Student: A phenylalanine on one of the target's helices sits between two loops of this nanobody. The target is Coenzyme PQQ synthesis D from Thermoanaerobacter.

Its sequence is: MEYQIKKDVFIRHEKDLPGENVFIFGGSTEQMYQASKEVYEVIEGIKKGMTIEEIVTELSKVYTNSSEQEIFSGVQEVIKFLIEAGVVETK

The starting nanobody is: QVQLVESVGGLVQPGDSLRLSCAASGPGADFAAYAWFRQVPGKEREFVSHIIRVGISNYADSVEGRFTISRDSAKRTVYLQMNTLAPEDTAAYYCAANYESRPFPPRVDEIDSWGQGTLVTVSS

Folding the sequences together gives this model.
Amino acid sequence: MEYQIKKDVFIRHEKDLPGENVFIFGGSTEQMYQASKEVYEVIEGIKKGMTIEEIVTELSKVYTNSSEQEIFSGVQEVIKFLIEAGVVETK
Amino acid sequence: QVQLVESVGGLVQPGDSLRLSCAASGPGADFAAYAWFRQVPGKEREFVSHIIRVGISNYADSVEGRFTISRDSAKRTVYLQMNTLAPEDTAAYYCAANYESRPFPPRVDEIDSWGQGTLVTVSS
Repeated sequence: MEYQIKKDVFIRHEKDLPGENVFIFGGSTEQMYQASKEVYEVIEGIKKGMTIEEIVTELSKVYTNSSEQEIFSGVQEVIKFLIEAGVVETK
Repeated sequence: QVQLVESVGGLVQPGDSLRLSCAASGPGADFAAYAWFRQVPGKEREFVSHIIRVGISNYADSVEGRFTISRDSAKRTVYLQMNTLAPEDTAAYYCAANYESRPFPPRVDEIDSWGQGTLVTVSS
């Protein structure tokens, strides 16, 4: 299953701010979300048209202290949240 | 029994910073979400900030840009970094937690577990 960022959503990574601040606007909840670097990497994978499996594979190369199943579960939880927030949709 | 225990608050001057912590302990202390609320006497508890397990957070408008919520999953601890404090930030601060996460700020009646609160006073 493939995902995409909804049309009117804004995502900014403000690298100059502490904590690798990522800001997400324009979802259906009308909330502004702040997100971690790990969440930003999931979002970037979605923007590139990657499947969950592809995103998990790439993250496994970086986060070697986490099991693939832990990474997969985390990615699913991020995507579920972002769908509920009206930021991400299925294609 | 699940417990949420806030750090000791304090008395600070306007413009100061203060960091609160909240440690979760006991059986069933595996929460999906944490929040901070605050209460001025005679008023209802108001939402301050919320973070879910996977590192997505949001803030009340009155604290956005000044306050930062964070968590350390290994320590089962959530933090509230409060910068540029002003007298209107004077309140009892409460840690709150939920077993399920939602994309909206939680309402007081939706909270599964509360801390006992800690007082933060900003001099006028």

How do they meet?

Tutor: All structures and binding effects here are computed predictions, not experimental findings. Numbering runs sequentially along each chain, without an antibody scheme. That phenylalanine, F81, touches the binder's I52 and I56 in CDR2 and P103 in CDR3. CDR2 also pairs with a target strand at Q34.

Student: What does the mutation F104N in CDR3 do?

Tutor: Predicted affinity is higher, and this candidate becomes the current lead. Both side chains rest against the target's T29. A small polar residue may suit that polar loop position better, though no new bond shows why.

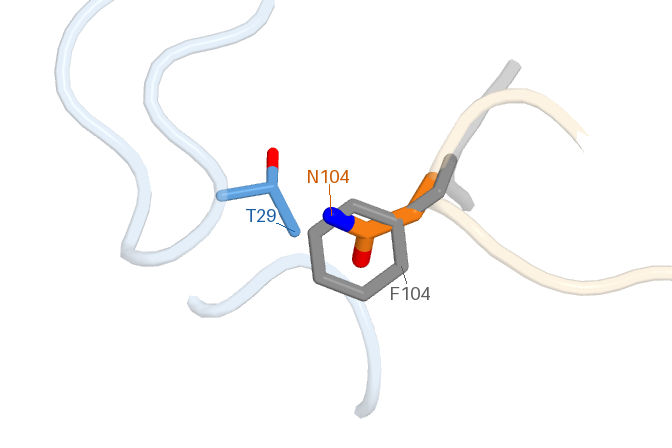
F104N beside T29, with the old side chain gray, the new one orange and target residues blue. These views use one predicted model apiece and draw its polar contacts as dashes; a bond that most other predictions lack is treated as absent in the text.

Student: And P105L, next door?

Tutor: It lowers predicted affinity. Leucine still touches the target's Q31, but the binder's N58 loses its hydrogen bond to Q31, and N104 leaves T29. Proline's ring may hold the loop in shape.

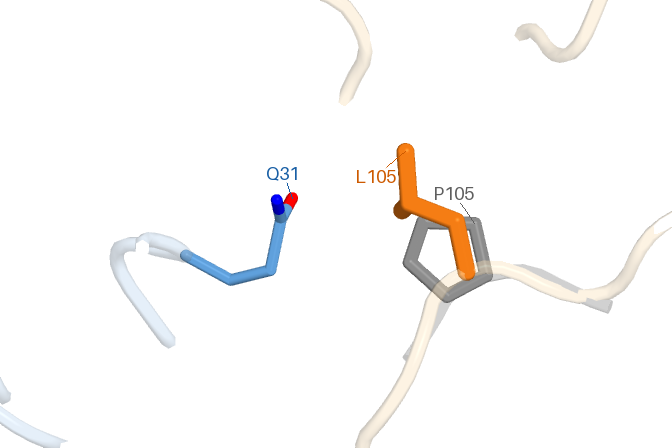
P105L with the target's Q31.

Student: What about S57G in CDR2?

Tutor: Predicted affinity falls. In the current lead, serine hydrogen-bonds to the target's E20 and to the backbone of Q34. Glycine keeps only the backbone-to-backbone pairing with Q34, and the binder's G55 loses its backbone bond to the target's S36. The serine probably helps steady this stretch.

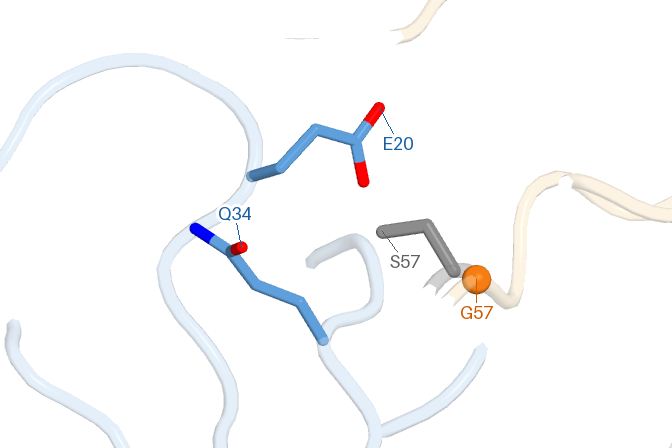
S57G with the target's E20 and Q34.

Student: How does P103H in CDR3 fare?

Tutor: Its predicted affinity is far lower. Proline nestles among the target's T29, F81, E84 and A85, with its backbone bonded to Y33. Histidine may be too bulky there, but the candidate cannot be placed reliably, so its contacts are unknown.

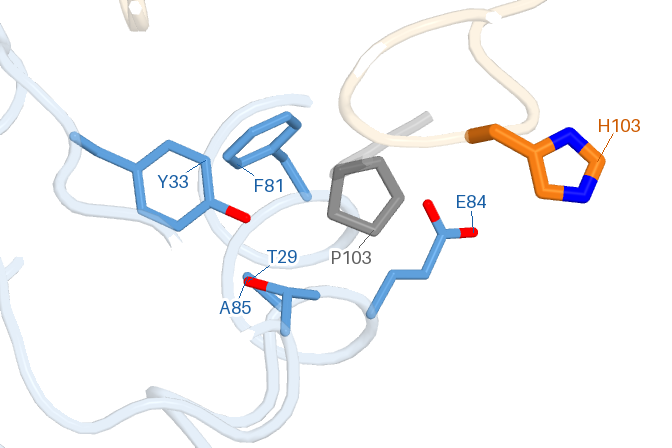
P103H laid onto the earlier design's pose, with the target's T29, Y33, F81, E84 and A85.

Student: Suppose I51V and R53Y go into CDR2 together.

Tutor: The pair gives lower predicted affinity. Tyrosine lies against the target's E77 but cannot replace arginine's salt bridge to it. Valine gives up a faint contact with the target's E20, and the binder's S57 loses its side-chain bond to Q34. The missing charge is a plausible cause, though neither mutation is isolated.

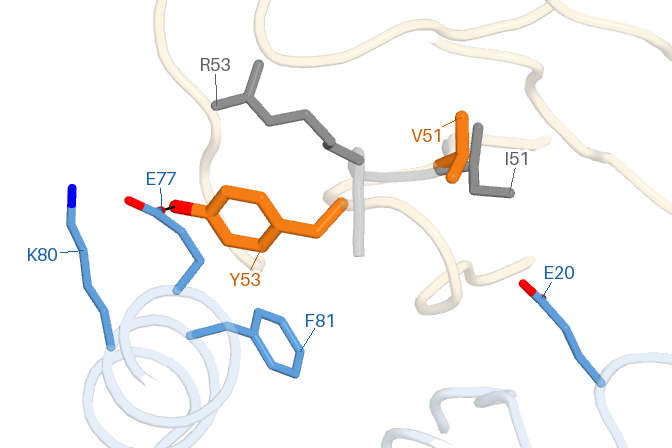
R53Y and I51V with the target's E20, E77, K80 and F81.

Student: What about S57N with S101G in CDR3?

Tutor: Predicted affinity comes out lower. Asparagine keeps the backbone pairing with the target's Q34 but loses serine's other bonds. G101 newly grazes the target's F81 and E84, while the binder's V54 reaches F81 and I56 reaches A35. Those additions apparently fail to compensate.

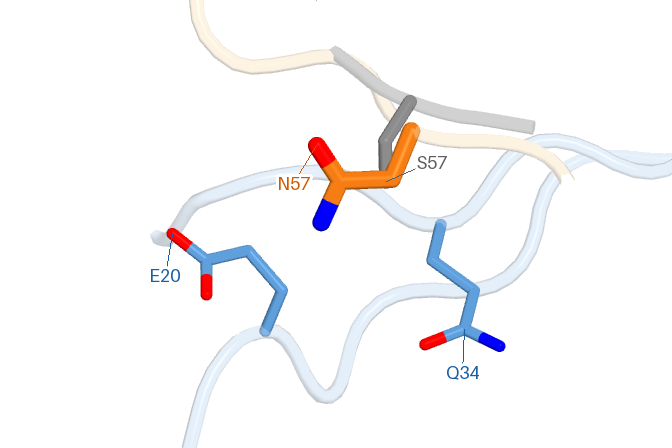
S57N with the target's E20 and Q34.

Student: And G28N, in CDR1?

Tutor: Predicted affinity is essentially unchanged, and the current lead stays. Neither residue makes lasting contact with the target, which probably explains the tolerance.

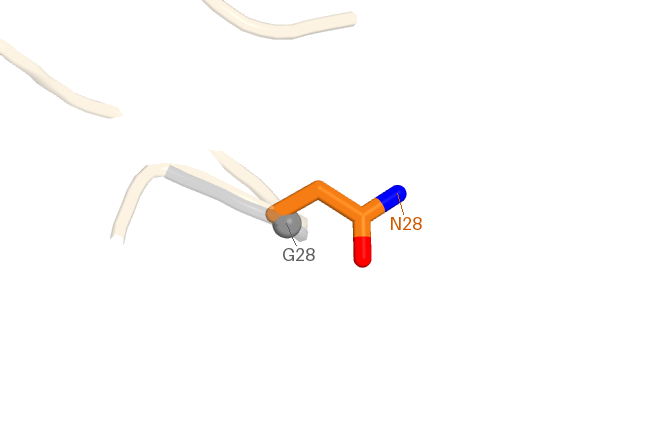
G28N, with no target residue close enough to draw.

Student: What happens with S57V?

Tutor: The candidate has lower predicted affinity. Valine keeps the backbone pairing and leans on the target's Q34, but it has no hydroxyl to bond with E20 or the Q34 backbone. Nonpolar contact seems a poor substitute here.

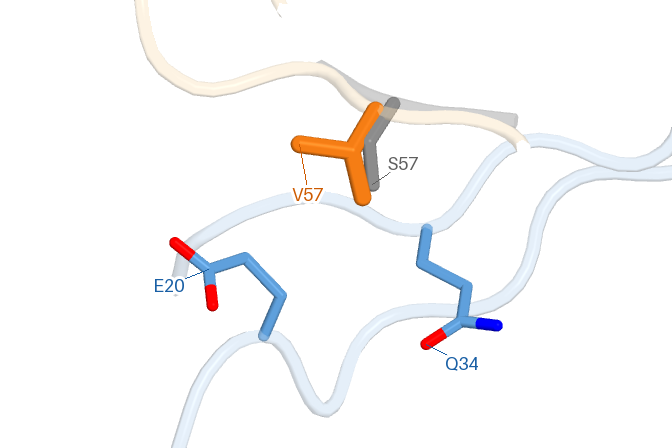
S57V with the target's E20 and Q34.

Student: How about V54L in CDR2?

Tutor: Predicted affinity drops. Valine sits against E77 and V78 on the target's helix. Leucine contacts G74, V75 and V78 and makes a backbone bond to S36, while the binder's I56 gains V78 and L82. However, position 54 leaves E77, and N104 leaves T29. The longer side chain may shift how the binder sits.

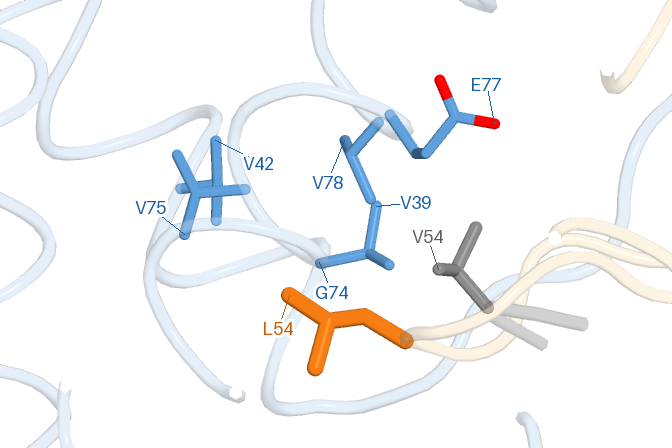
V54L with the target's V39, V42, G74, V75, E77 and V78.

Student: What does G55K do, one position along?

Tutor: It leaves predicted affinity about level, so it is not kept. The backbone bond to the target's S36 survives, suggesting room for a side chain. The binder's S57 loses its bond to E20, so that bond alone may not be decisive.

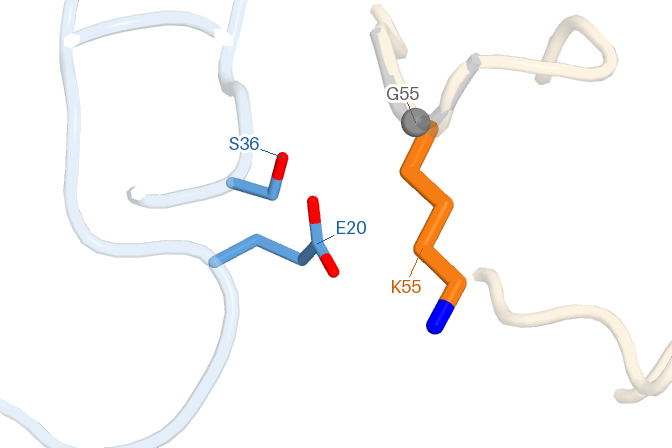
G55K with the target's E20 and S36.

Student: And P105T in CDR3?

Tutor: Lower predicted affinity follows. Threonine hydrogen-bonds to the target's Q31, where proline simply rested, but N104 loses T29, as it does with leucine at 105. Both results fit the idea that proline positions its neighbor.

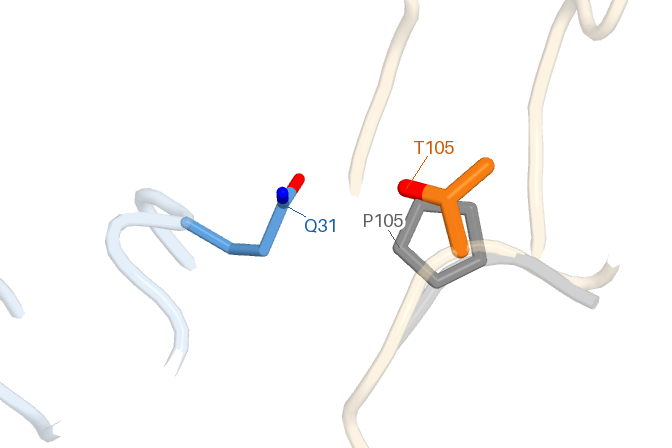
P105T with the target's Q31.

Student: What comes of R53P in CDR2?

Tutor: Predicted affinity is much lower. The salt bridge to the target's E77 vanishes, proline holds no contact in its place, and the binder's N58 loses its bond to Q31. Besides removing the charge, proline may distort the loop.

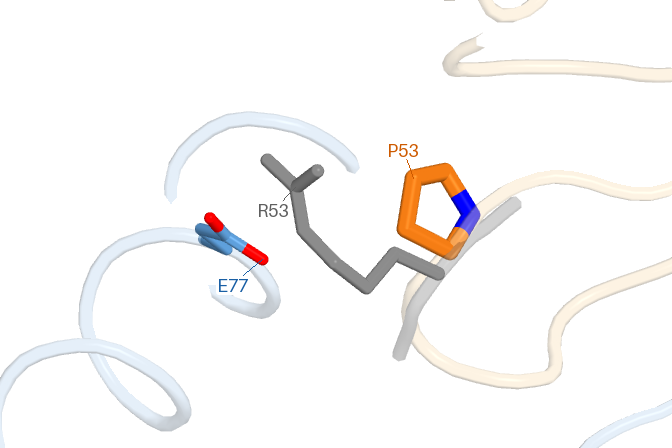
R53P with the target's E77.

Student: What if V54M is combined with G55S?

Tutor: Together they lower predicted affinity. Methionine touches the target's G74 and V78 but leaves E77, and the binder's N58 loses its bond to Q31. Serine preserves the backbone bond to S36. The result echoes V54L, although either mutation could contribute.

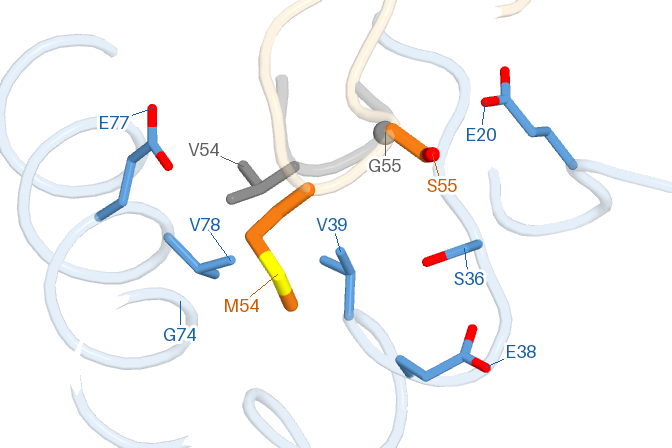
V54M and G55S with the target's E20, S36, E38, V39, G74, E77 and V78.

Student: And G55N?

Tutor: Predicted affinity is higher, so G55N joins F104N in the current lead. The backbone bond to the target's S36 persists, and the binder's V54 now also reaches G74. Asparagine shows no contact through its side chain, so it may help by settling the turn against the helix.

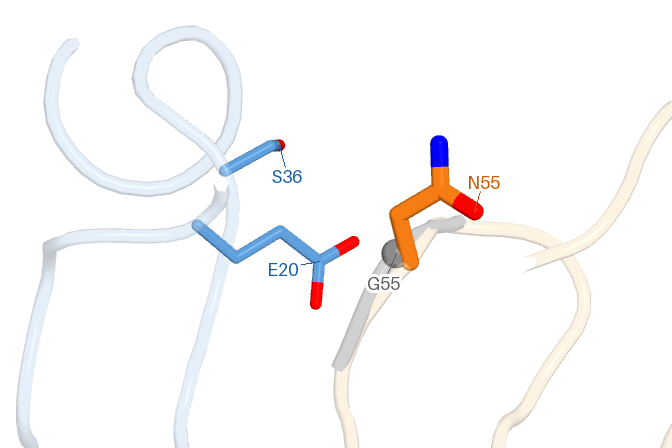
G55N with the target's E20 and S36.

Student: How does R53H compare with that?

Tutor: Its predicted affinity is lower. Histidine still touches the target's E77, but a hydrogen bond replaces the salt bridge, and the binder's V54 loses G74. Shorter and mostly uncharged, histidine is probably a poorer partner for glutamate.

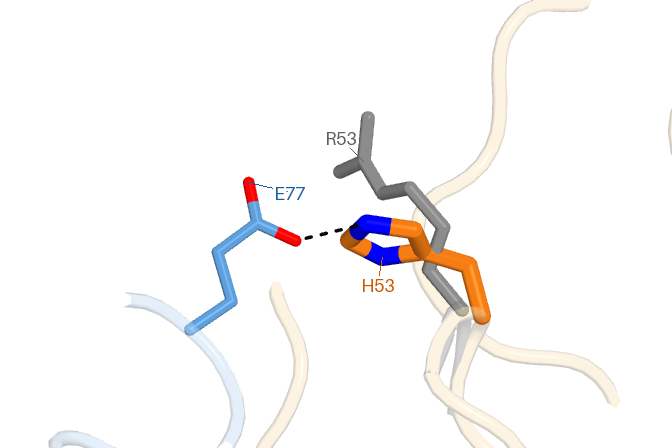
R53H with the target's E77.

Student: What about V54L together with S57T?

Tutor: Predicted affinity falls a long way. Leucine keeps the target's E77 and V78 but loses G74, and threonine keeps the bonds to Q34 but loses E20. The binder's P103 gains packing against Y33, while N55 loses its backbone bond to S36. Added bulk may unseat CDR2, though threonine's share is unclear.

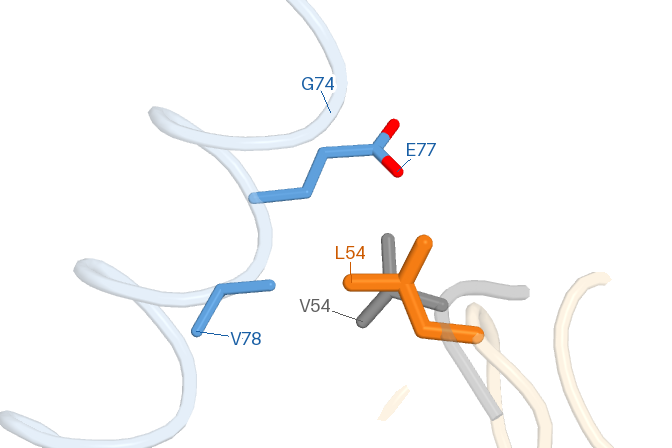
V54L with the target's G74, E77 and V78.

Student: And N58L in CDR2 with R102S in CDR3?

Tutor: This candidate has higher predicted affinity and becomes the current lead. Asparagine hydrogen-bonds to the target's Q31 and touches Y33; leucine gives up the bond and lies against both. Position 102 only brushes F81, before and after. Leucine may suit the aromatic surface of Y33, but the credit belongs to the pair.

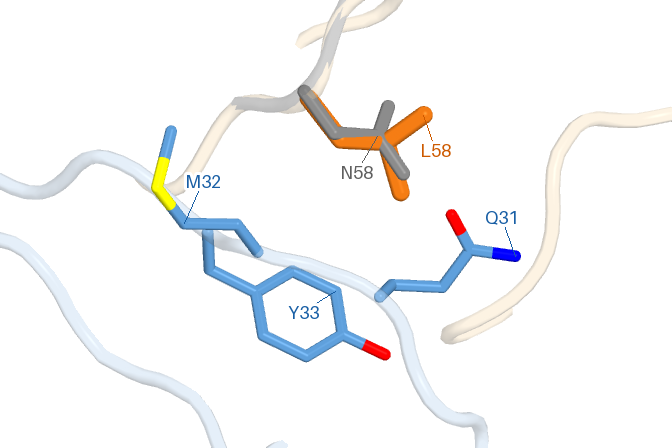
N58L with the target's Q31, M32 and Y33.

Student: What do N55F and Y59T do in CDR2?

Tutor: They make predicted affinity far lower. Phenylalanine retains the backbone bond to the target's S36, but threonine loses tyrosine's contact with Q34. The binder's S57 also loses E20, and N104 loses T29. Removing the tyrosine may uncover the strand, though the new ring at 55 could be costly too.

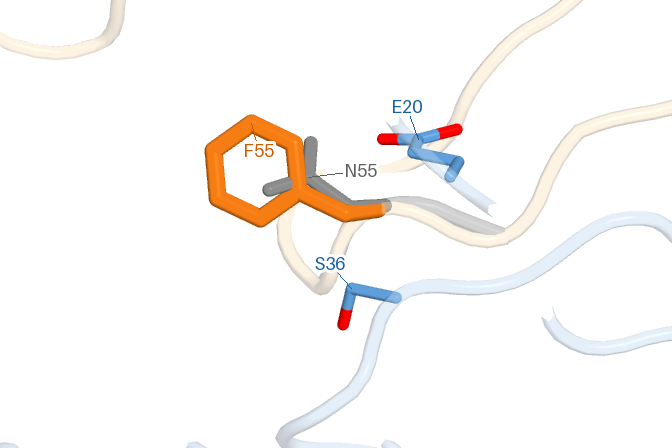
N55F with the target's E20 and S36.

Student: Which design is best overall?

Tutor: The one carrying G55N, N58L, R102S and F104N. Its predicted affinity is far higher than the starting nanobody's, and its interface is modelled with confidence.

Its sequence is: QVQLVESVGGLVQPGDSLRLSCAASGPGADFAAYAWFRQVPGKEREFVSHIIRVNISLYADSVEGRFTISRDSAKRTVYLQMNTLAPEDTAAYYCAANYESSPNPPRVDEIDSWGQGTLVTVSS

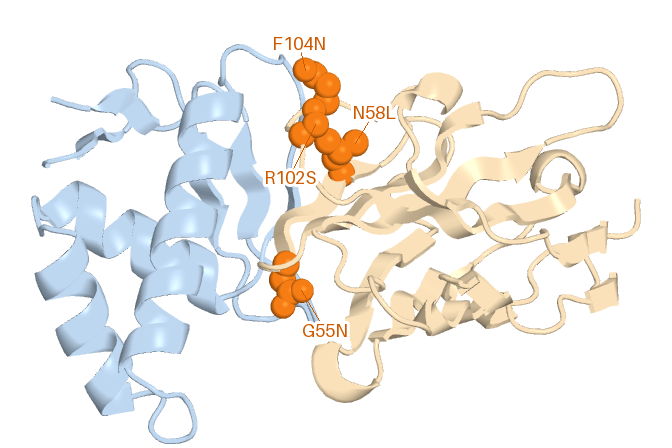
The final complex, with the target pale blue, the binder pale orange and side chains that differ from the start as orange spheres.

Student: So what does this target want from a binder?

Tutor: The predictions favor nonpolar cover for the target's F81, supplied by I52, I56 and P103, beside backbone bonds from CDR2 to Q34 and S36. On the binder, they favor arginine at 53 for the target's E77, compact valine at 54 against the helix, asparagine at 55 in the turn and serine at 57 along the strand. Y59 against the target's Q34 looks worth keeping, and leucine at 58 is favored in company with serine at 102. CDR3 does best with prolines at 103 and 105 around asparagine at 104.

They argue against removing the charge at 53, lengthening 54, or replacing S57 or either proline. Extra contacts alone are no guide, since several candidates gain some and still have lower predicted affinity.